# Fitting a nanobody to an anti-sigma factor antagonist

Near the end of one target helix sits an isoleucine that all three binding loops of the starting nanobody reached, two through side-chain packing and one through a hydrogen bond to its backbone. It belongs to a largely helical patch on an anti-sigma factor antagonist from a Spirochaetota bacterium. Every structure and binding effect described here was predicted by computation, and none was measured.

Target sequence: MIYSFEKTQQGYLLKIEGDLDLYSSYNVKEDVKNAYVSNPDNVIIDLSGLNYIDSAGIAFLIDIKKSVSQHGKTCVVQNIPADILRMFRSIRVDTILQIK

Starting nanobody: QVQLVESGGGLVQPGGSLRLSCAASGFTISTAFMGWYRQAPGKQRELVARFIGDLILEYADSVKGRFTISGDNAKNTVYLQMNSLKPEDTAVYYCNAIILRPGRPGEVDDYWGQGTQVTVSS

Predicted complex (target, then binder):
């Protein structure tokens, strides 16, 4: 799993490529938490390179969205692959993540 | 085999409390979306509360502040603590598990327990 977490003028951009599961979400979670707590801002999560996600990966996305909202900022999840988006809708995670 | 067994239902007076349990086997609850649903006579089944791992996902508006969903990973059991019960809480309560299968992207398995009756009556 490859990711980048960069501060931009629009806030943080988190790009994820490959598999988002229990192990890979732990590494991303630590980096995001360390940078975000000291300087909260809006977050954009780009999933265009996502191949696979399990329940731990989904919980990670939801946890980020809730944390960003608790700091009064906006978190947008975008570019979700079609098969993953279909799964999100089938288990009603799309409403929690506010995906159109 | 995946199995969900609810218990703890019964008859209670308005304002009372009950604690429902859902003992799970055949999977680990920490890896599943776990939830409680309820169905009153003549009504559709509705979501009461849902969580994944340590993360509470949602509560129905009608139960917020009165009901608490939780899990005990050591016992592989999900709970619903119901306080300040009202007659409109009368229903069959069902435990639900949604499991994402490894190696099958986009596929989920959806399991239900047999239900436990909760009756709130003066």
């Amino acid at each position: 799993m490859i990711y980048s977490f960069e501060k931009t003028q629009q806030g943080y951009l988190l790009k994820i490529e490959g598999d988002l599961d229990l192990y890979s979400s732990y590494n991303v979670k630590e980096d995001v938490k360390n940078a975000y707590v000291s300087n909260p801002d809006n977050v954009i999560i780009d999933l265009s390179g996502l191949n696979y996600i399990d329940s731990a990966g989904i919980a990670f996305l939801i946890d980020i969205k809730k944390s960003v909202s608790q700091h009064g900022k906006t978190c947008v999840v975008q570019n979700i692959p079609a098969d993953i988006l279909r799964m999100f809708r089938s288990i009603r995670v799309d409403t929690i993540l506010q995906i159109k | 085999q995946v199995q969900l067994v609810e218990s703890g239902g019964g008859l209670v007076q308005p304002g009372g409390s009950l604690r429902l349990s859902c003992a799970a086997s055949g999977f680990t609850i920490s890896t599943a979306f776990m939830g409680w649903y309820r169905q009153a006579p003549g009504k559709q089944r509705e979501l009461v509360a849902r969580f994944i791992g340590d993360l509470i996902l949602e509560y129905a508006d009608s139960v917020k502040g009165r009901f608490t969903i939780s899990g005990d990973n050591a016992k592989n059991t999900v709970y619903l603590q119901m306080n300040s019960l009202k007659p409109e809480d009368t229903a069959v309560y069902y435990c639900n598990a949604i499991i994402l299968r490894p190696g099958r992207p986009g596929e989920v398995d959806d399991y239900w327990g047999q239900g436990t009756q909760v009756t709130v009556s003066s």

Residues are numbered sequentially along each chain, without an antibody numbering scheme. The isoleucine was target I91, contacted by the binder's F33 in CDR1, R50 in CDR2, and I98 and V108 in CDR3. Each candidate carried one mutation and was compared with the parent sequence, meaning the best design up to that point.

## CDR3, from target I91 to Y52

Taken alone, I98→M was predicted to bind about as tightly as the parent sequence. Isoleucine and methionine both packed against target I91, so a branched and a flexible hydrophobic side chain seemed to serve equally well. I98 stayed.

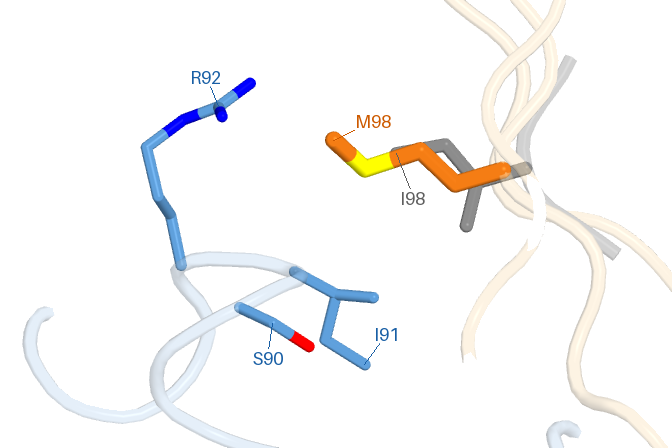
I98→M near target S90, I91 and R92, with the old side chain in gray, the new one in orange and target residues in blue. The close-ups each come from a single predicted structure, whose polar contacts are dashed; the text follows the consensus of the predictions, so the two can differ.

With G106→M in place, the binder outperformed the parent sequence in the predictions. Glycine had only grazed target D83 and M87, whereas methionine packed against target Y52 and I84. Elsewhere, binder R104 gained a hydrogen bond to the backbone of target N51, and binder L55 lost its packing on target K66. The long nonpolar side chain probably covered surface that glycine had left open. This candidate became the parent sequence.

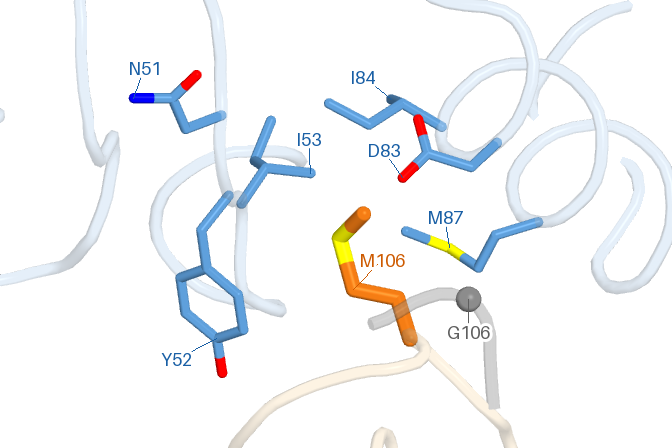
G106→M among target N51, Y52, I53, D83, I84 and M87.

Modelling L100→V suggested poorer binding. Leucine had packed on target D54 and M87. Valine kept both, added target S55 and I58, and formed backbone hydrogen bonds with S55, while other CDR3 residues also gained contacts. Those additions do not explain the decline, and they show that more contacts need not mean a better fit. L100 was retained.

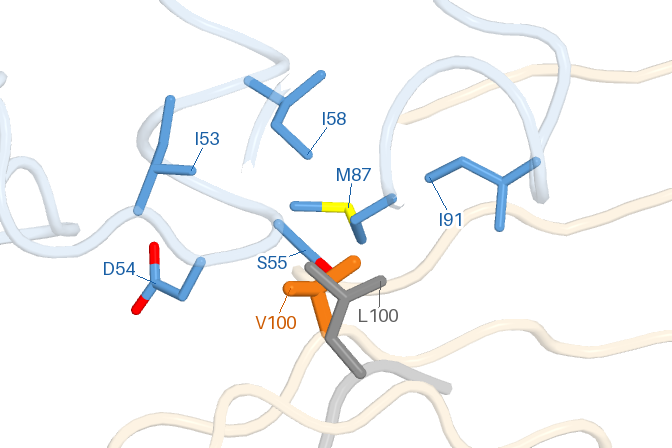
L100→V beside target I53, D54, S55, I58, M87 and I91.

## CDR2 against target R92, I62 and I96

On its own, R50→G was expected to bind far less tightly than the parent sequence. The binder's arginine had hydrogen-bonded to the backbone of target I91 and R92, and glycine made no lasting contact. Removing a positive charge from beside target R92 might have seemed helpful, but the bonds apparently mattered more than any repulsion. R50 stayed.

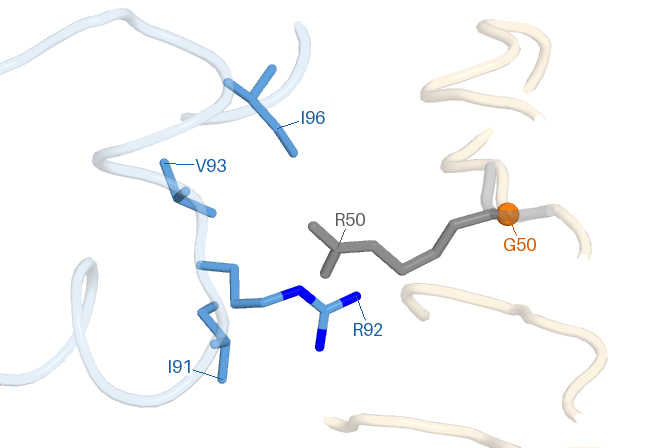
R50→G near target I91, R92, V93 and I96.

With L57→D, the modelled binder fell far short of the parent sequence. Leucine had rested on target I62 and I96, while aspartate held on to neither, and binder L55 also lost I62. A short, charged side chain is costly to strip of water and was probably a poor partner for two isoleucines. New contacts elsewhere did not compensate, and L57 was kept.

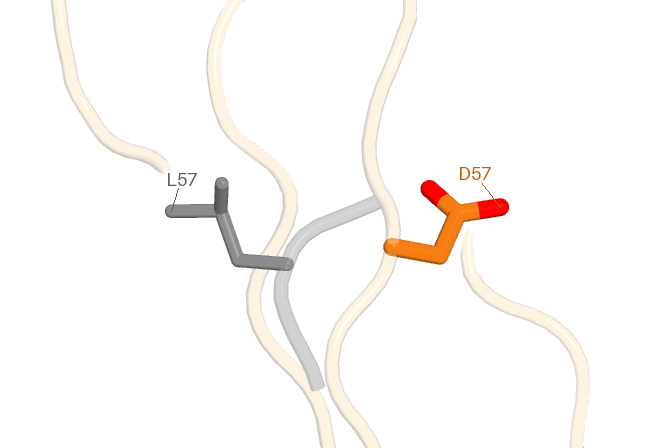
L57→D, with the old binder laid onto the new pose and no target residue close enough to be drawn.

## CDR1 and the middle of CDR3

Calculations on T31→V suggested essentially unchanged binding. This CDR1 position hydrogen-bonded to target S55 through its backbone, which valine did just as threonine had. The threonine hydroxyl therefore looked dispensable, but with nothing gained, T31 remained.

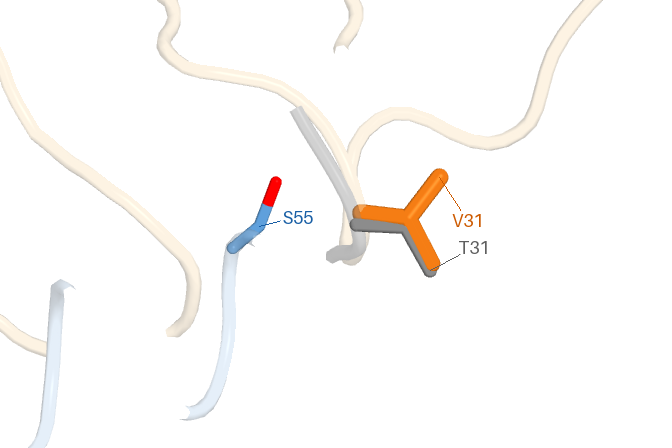
T31→V next to target S55.

By itself, R101→M was predicted to bind about as well as the parent sequence. This CDR3 arginine had only brushed target Y52, and methionine found no stable contact, so there was probably little to lose. The mutation was not carried forward.

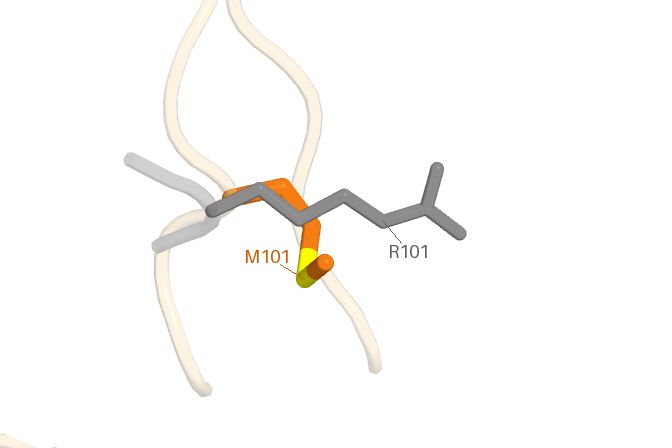
R101→M, with no target residue near enough to be shown.

Carrying F33→Y, the binder was computed to underperform the parent sequence by a wide margin. Phenylalanine in CDR1 had packed against target S55, I58, I91 and V93. Tyrosine kept the last two and hydrogen-bonded to the I91 backbone, but lost S55 and I58, and binder R50 lost its bond to target R92. The added hydroxyl may have pulled the ring out of a snug, mostly nonpolar seat. F33 stayed.

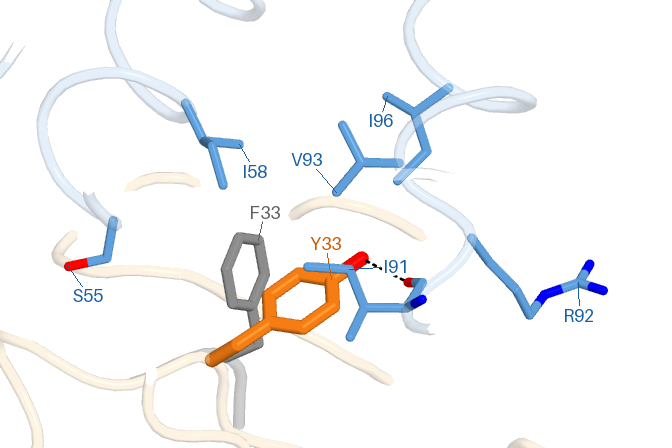
F33→Y among target S55, I58, I91, R92, V93 and I96.

Modelling G103→Y pointed to little change in binding. This CDR3 glycine had scarcely met target Y52, and the much larger tyrosine made no persistent contact, perhaps because it faced solvent. A few contacts appeared elsewhere without a clear benefit, so G103 remained.

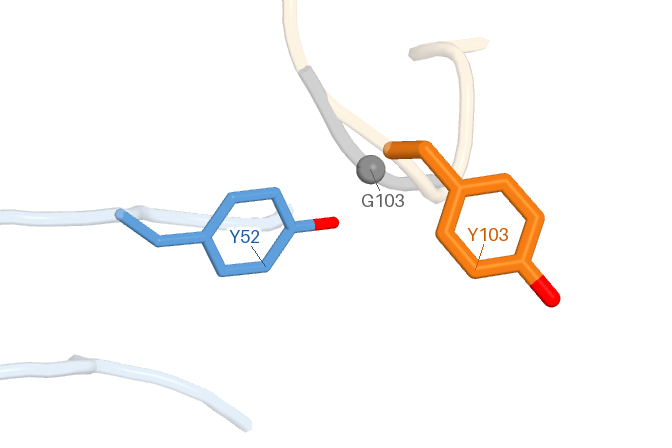
G103→Y near target Y52.

## Nonpolar contacts across the three loops

Taken alone, L55→A was predicted to bind less tightly than the parent sequence. The CDR2 leucine had packed on target I62 and D63, and alanine was apparently too short to reach them. Binder I52 and I56 picked up contacts with I62, but binder T31, F33 and L57 each lost one of theirs, suggesting that the leucine helped seat the wider interface. L55 was kept.

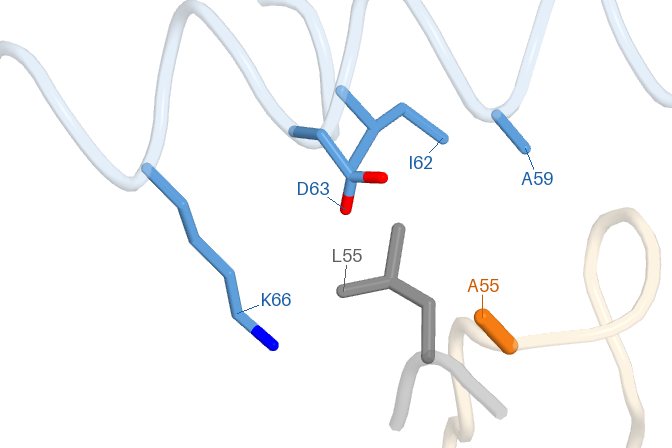
L55→A facing target A59, I62, D63 and K66.

With M106→N in place, the binder trailed the parent sequence in the predictions. Asparagine still touched target I84 and made hydrogen bonds to target D83 and the backbones of N51 and I53. However, methionine's packing on target Y52 was gone, as was binder R104's bond to N51. Polar groups give up bonds with water to form bonds at an interface, which may be why nonpolar coverage served better here. M106 stayed.

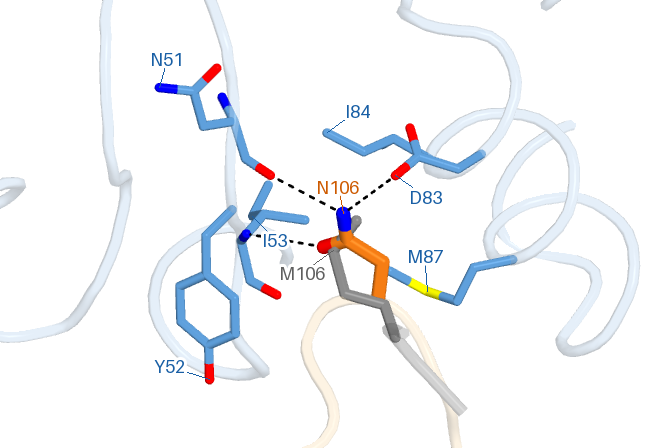
M106→N among target N51, Y52, I53, D83, I84 and M87.

Calculations on F33→H suggested much poorer binding. Of phenylalanine's four target partners, the smaller, more polar histidine kept only I91, and binder L57 lost target I62. Together with the tyrosine result, this implied that an aromatic ring was not enough and that the pocket preferred a wholly nonpolar one. F33 was again retained.

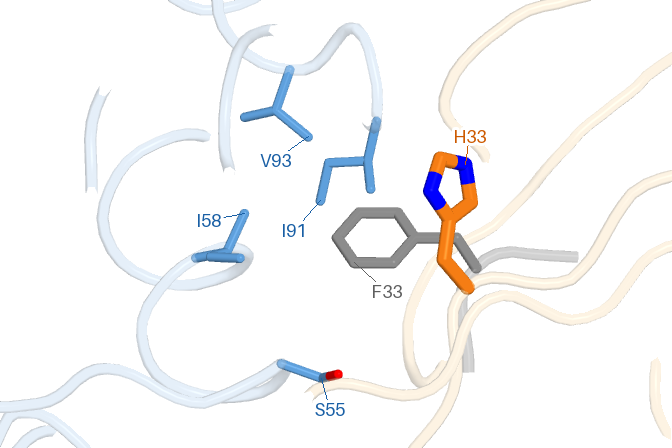
F33→H beside target S55, I58, I91 and V93.

## The target helix from S55 to K66, and the edge of I91

On its own, I52→L was expected to bind more tightly than the parent sequence. The CDR2 isoleucine had been packing only on target A59, while leucine reached target S55, I58 and A59. Binder R104 also gained packing on target N51, though binder F33 lost S55 and R50 lost its bond to target R92. Leucine is the same size as isoleucine but branches farther from the backbone, which probably suited the contour of this helix. This candidate became the parent sequence.

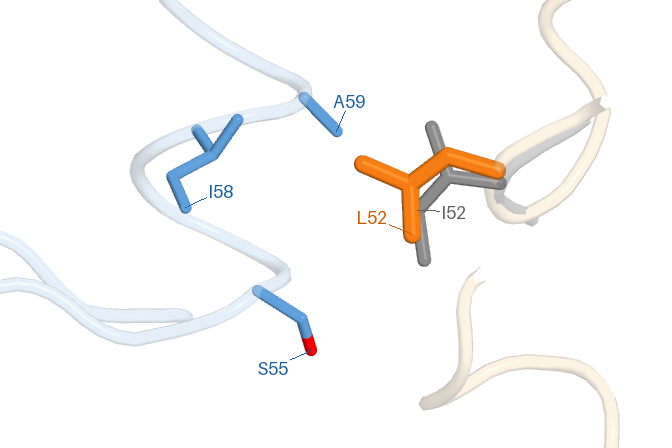
I52→L against target S55, I58 and A59.

With L52→F, the modelled binder did far worse than the new parent sequence. The ring touched target S55 and A59 but missed I58. Binder T31 lost its bond to S55, and binder L100 lost target D54 and M87. The rigid ring seemed to disturb neighbouring loops, and a new salt bridge from binder R104 to target D19 did not make up for it. L52 stayed.

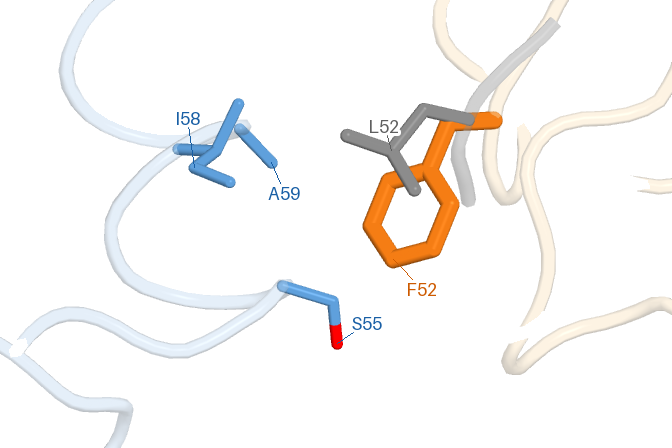
L52→F against target S55, I58 and A59.

Modelling I56→V suggested that binding would stay about the same. Both residues hydrogen-bonded to target K66 through the CDR2 backbone, so trimming one carbon from the side chain left the contact intact. I56 remained.

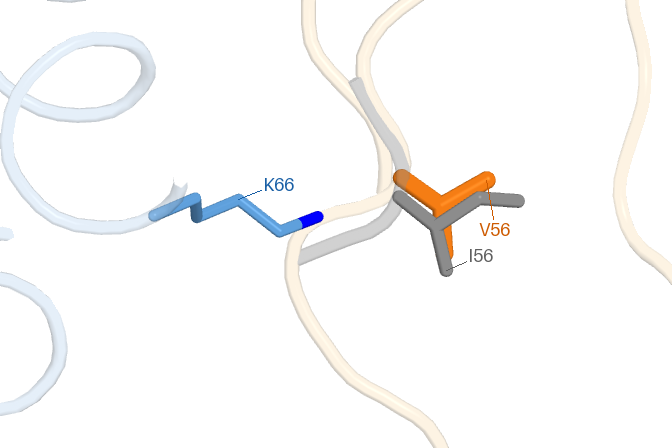
I56→V next to target K66.

By itself, V108→M was predicted to bind less tightly than the parent sequence. Both side chains packed on target I91 from CDR3, so the contacts offered no explanation. Compact valine may simply have held the loop's shape better, and it was kept.

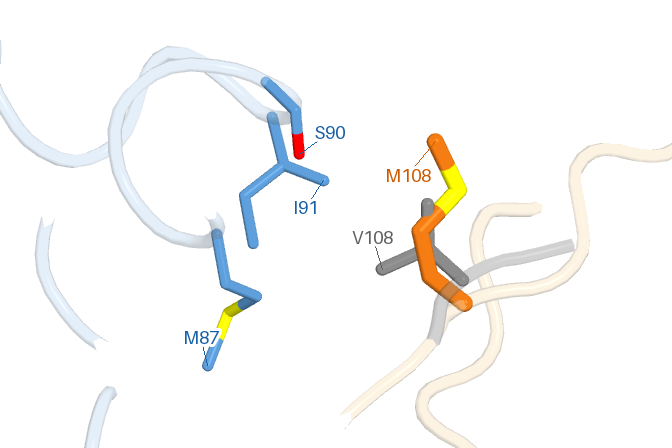
V108→M near target M87, S90 and I91.

Carrying L52→Y, the binder was computed to underperform the parent sequence. Tyrosine packed on target S55, A56 and A59 but, like phenylalanine, missed I58 and cost binder T31 its hydrogen bond. Binder F33 also lost target V93, and binder L55 lost target I62, despite some gains elsewhere. Both rings appeared to fit less well than leucine, though it was unclear why tyrosine suffered less. L52 was retained.

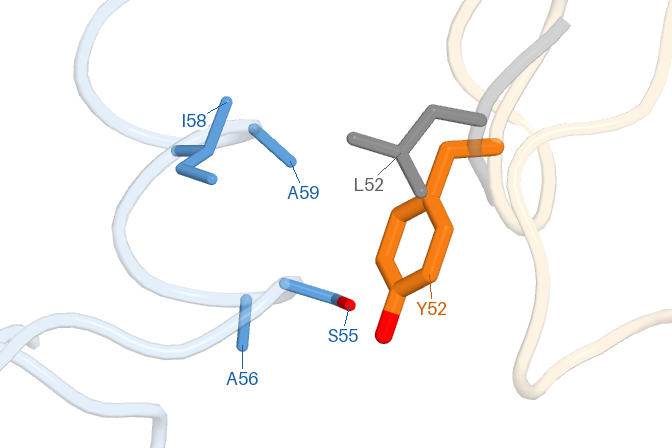
L52→Y beside target S55, A56, I58 and A59.

## What this target wants from a binder

The best design carried G106→M and I52→L. It was predicted to bind far better than the starting nanobody, with a confidently modelled interface.

Final nanobody: QVQLVESGGGLVQPGGSLRLSCAASGFTISTAFMGWYRQAPGKQRELVARFLGDLILEYADSVKGRFTISGDNAKNTVYLQMNSLKPEDTAVYYCNAIILRPGRPMEVDDYWGQGTQVTVSS

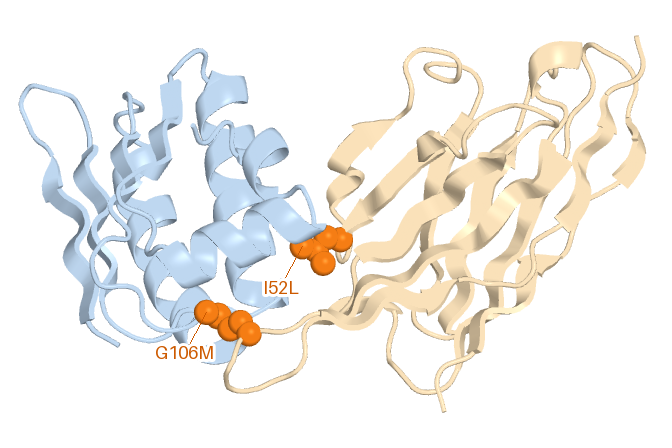
The whole final complex, with the target in pale blue, the binder in pale orange and the side chains that differ from the start as orange spheres.

The predictions favored well-fitted nonpolar side chains across most of the site. On the binder, that meant phenylalanine at 33 against target I58, I91 and V93, leucine at 52 along target S55, I58 and A59, and leucines at 55 and 57 around target I62. In CDR3, they favored leucine at 100 against target D54 and M87, methionine at 106 over target Y52 and I84, and valine at 108 beside target I91. The key polar side chain was binder R50, reaching the backbone of target I91.

Binder positions 31 and 56, which bonded through their backbones, tolerated conservative swaps, as did 98. The peripheral positions 101 and 103 accepted larger changes without benefit.

The predictions argued against polar replacements at binder positions 33, 57 and 106, aromatic rings at 52, shorter side chains at 50, 55 and 100, and methionine at 108. On this surface, they repeatedly favored a close nonpolar fit over extra hydrogen bonds.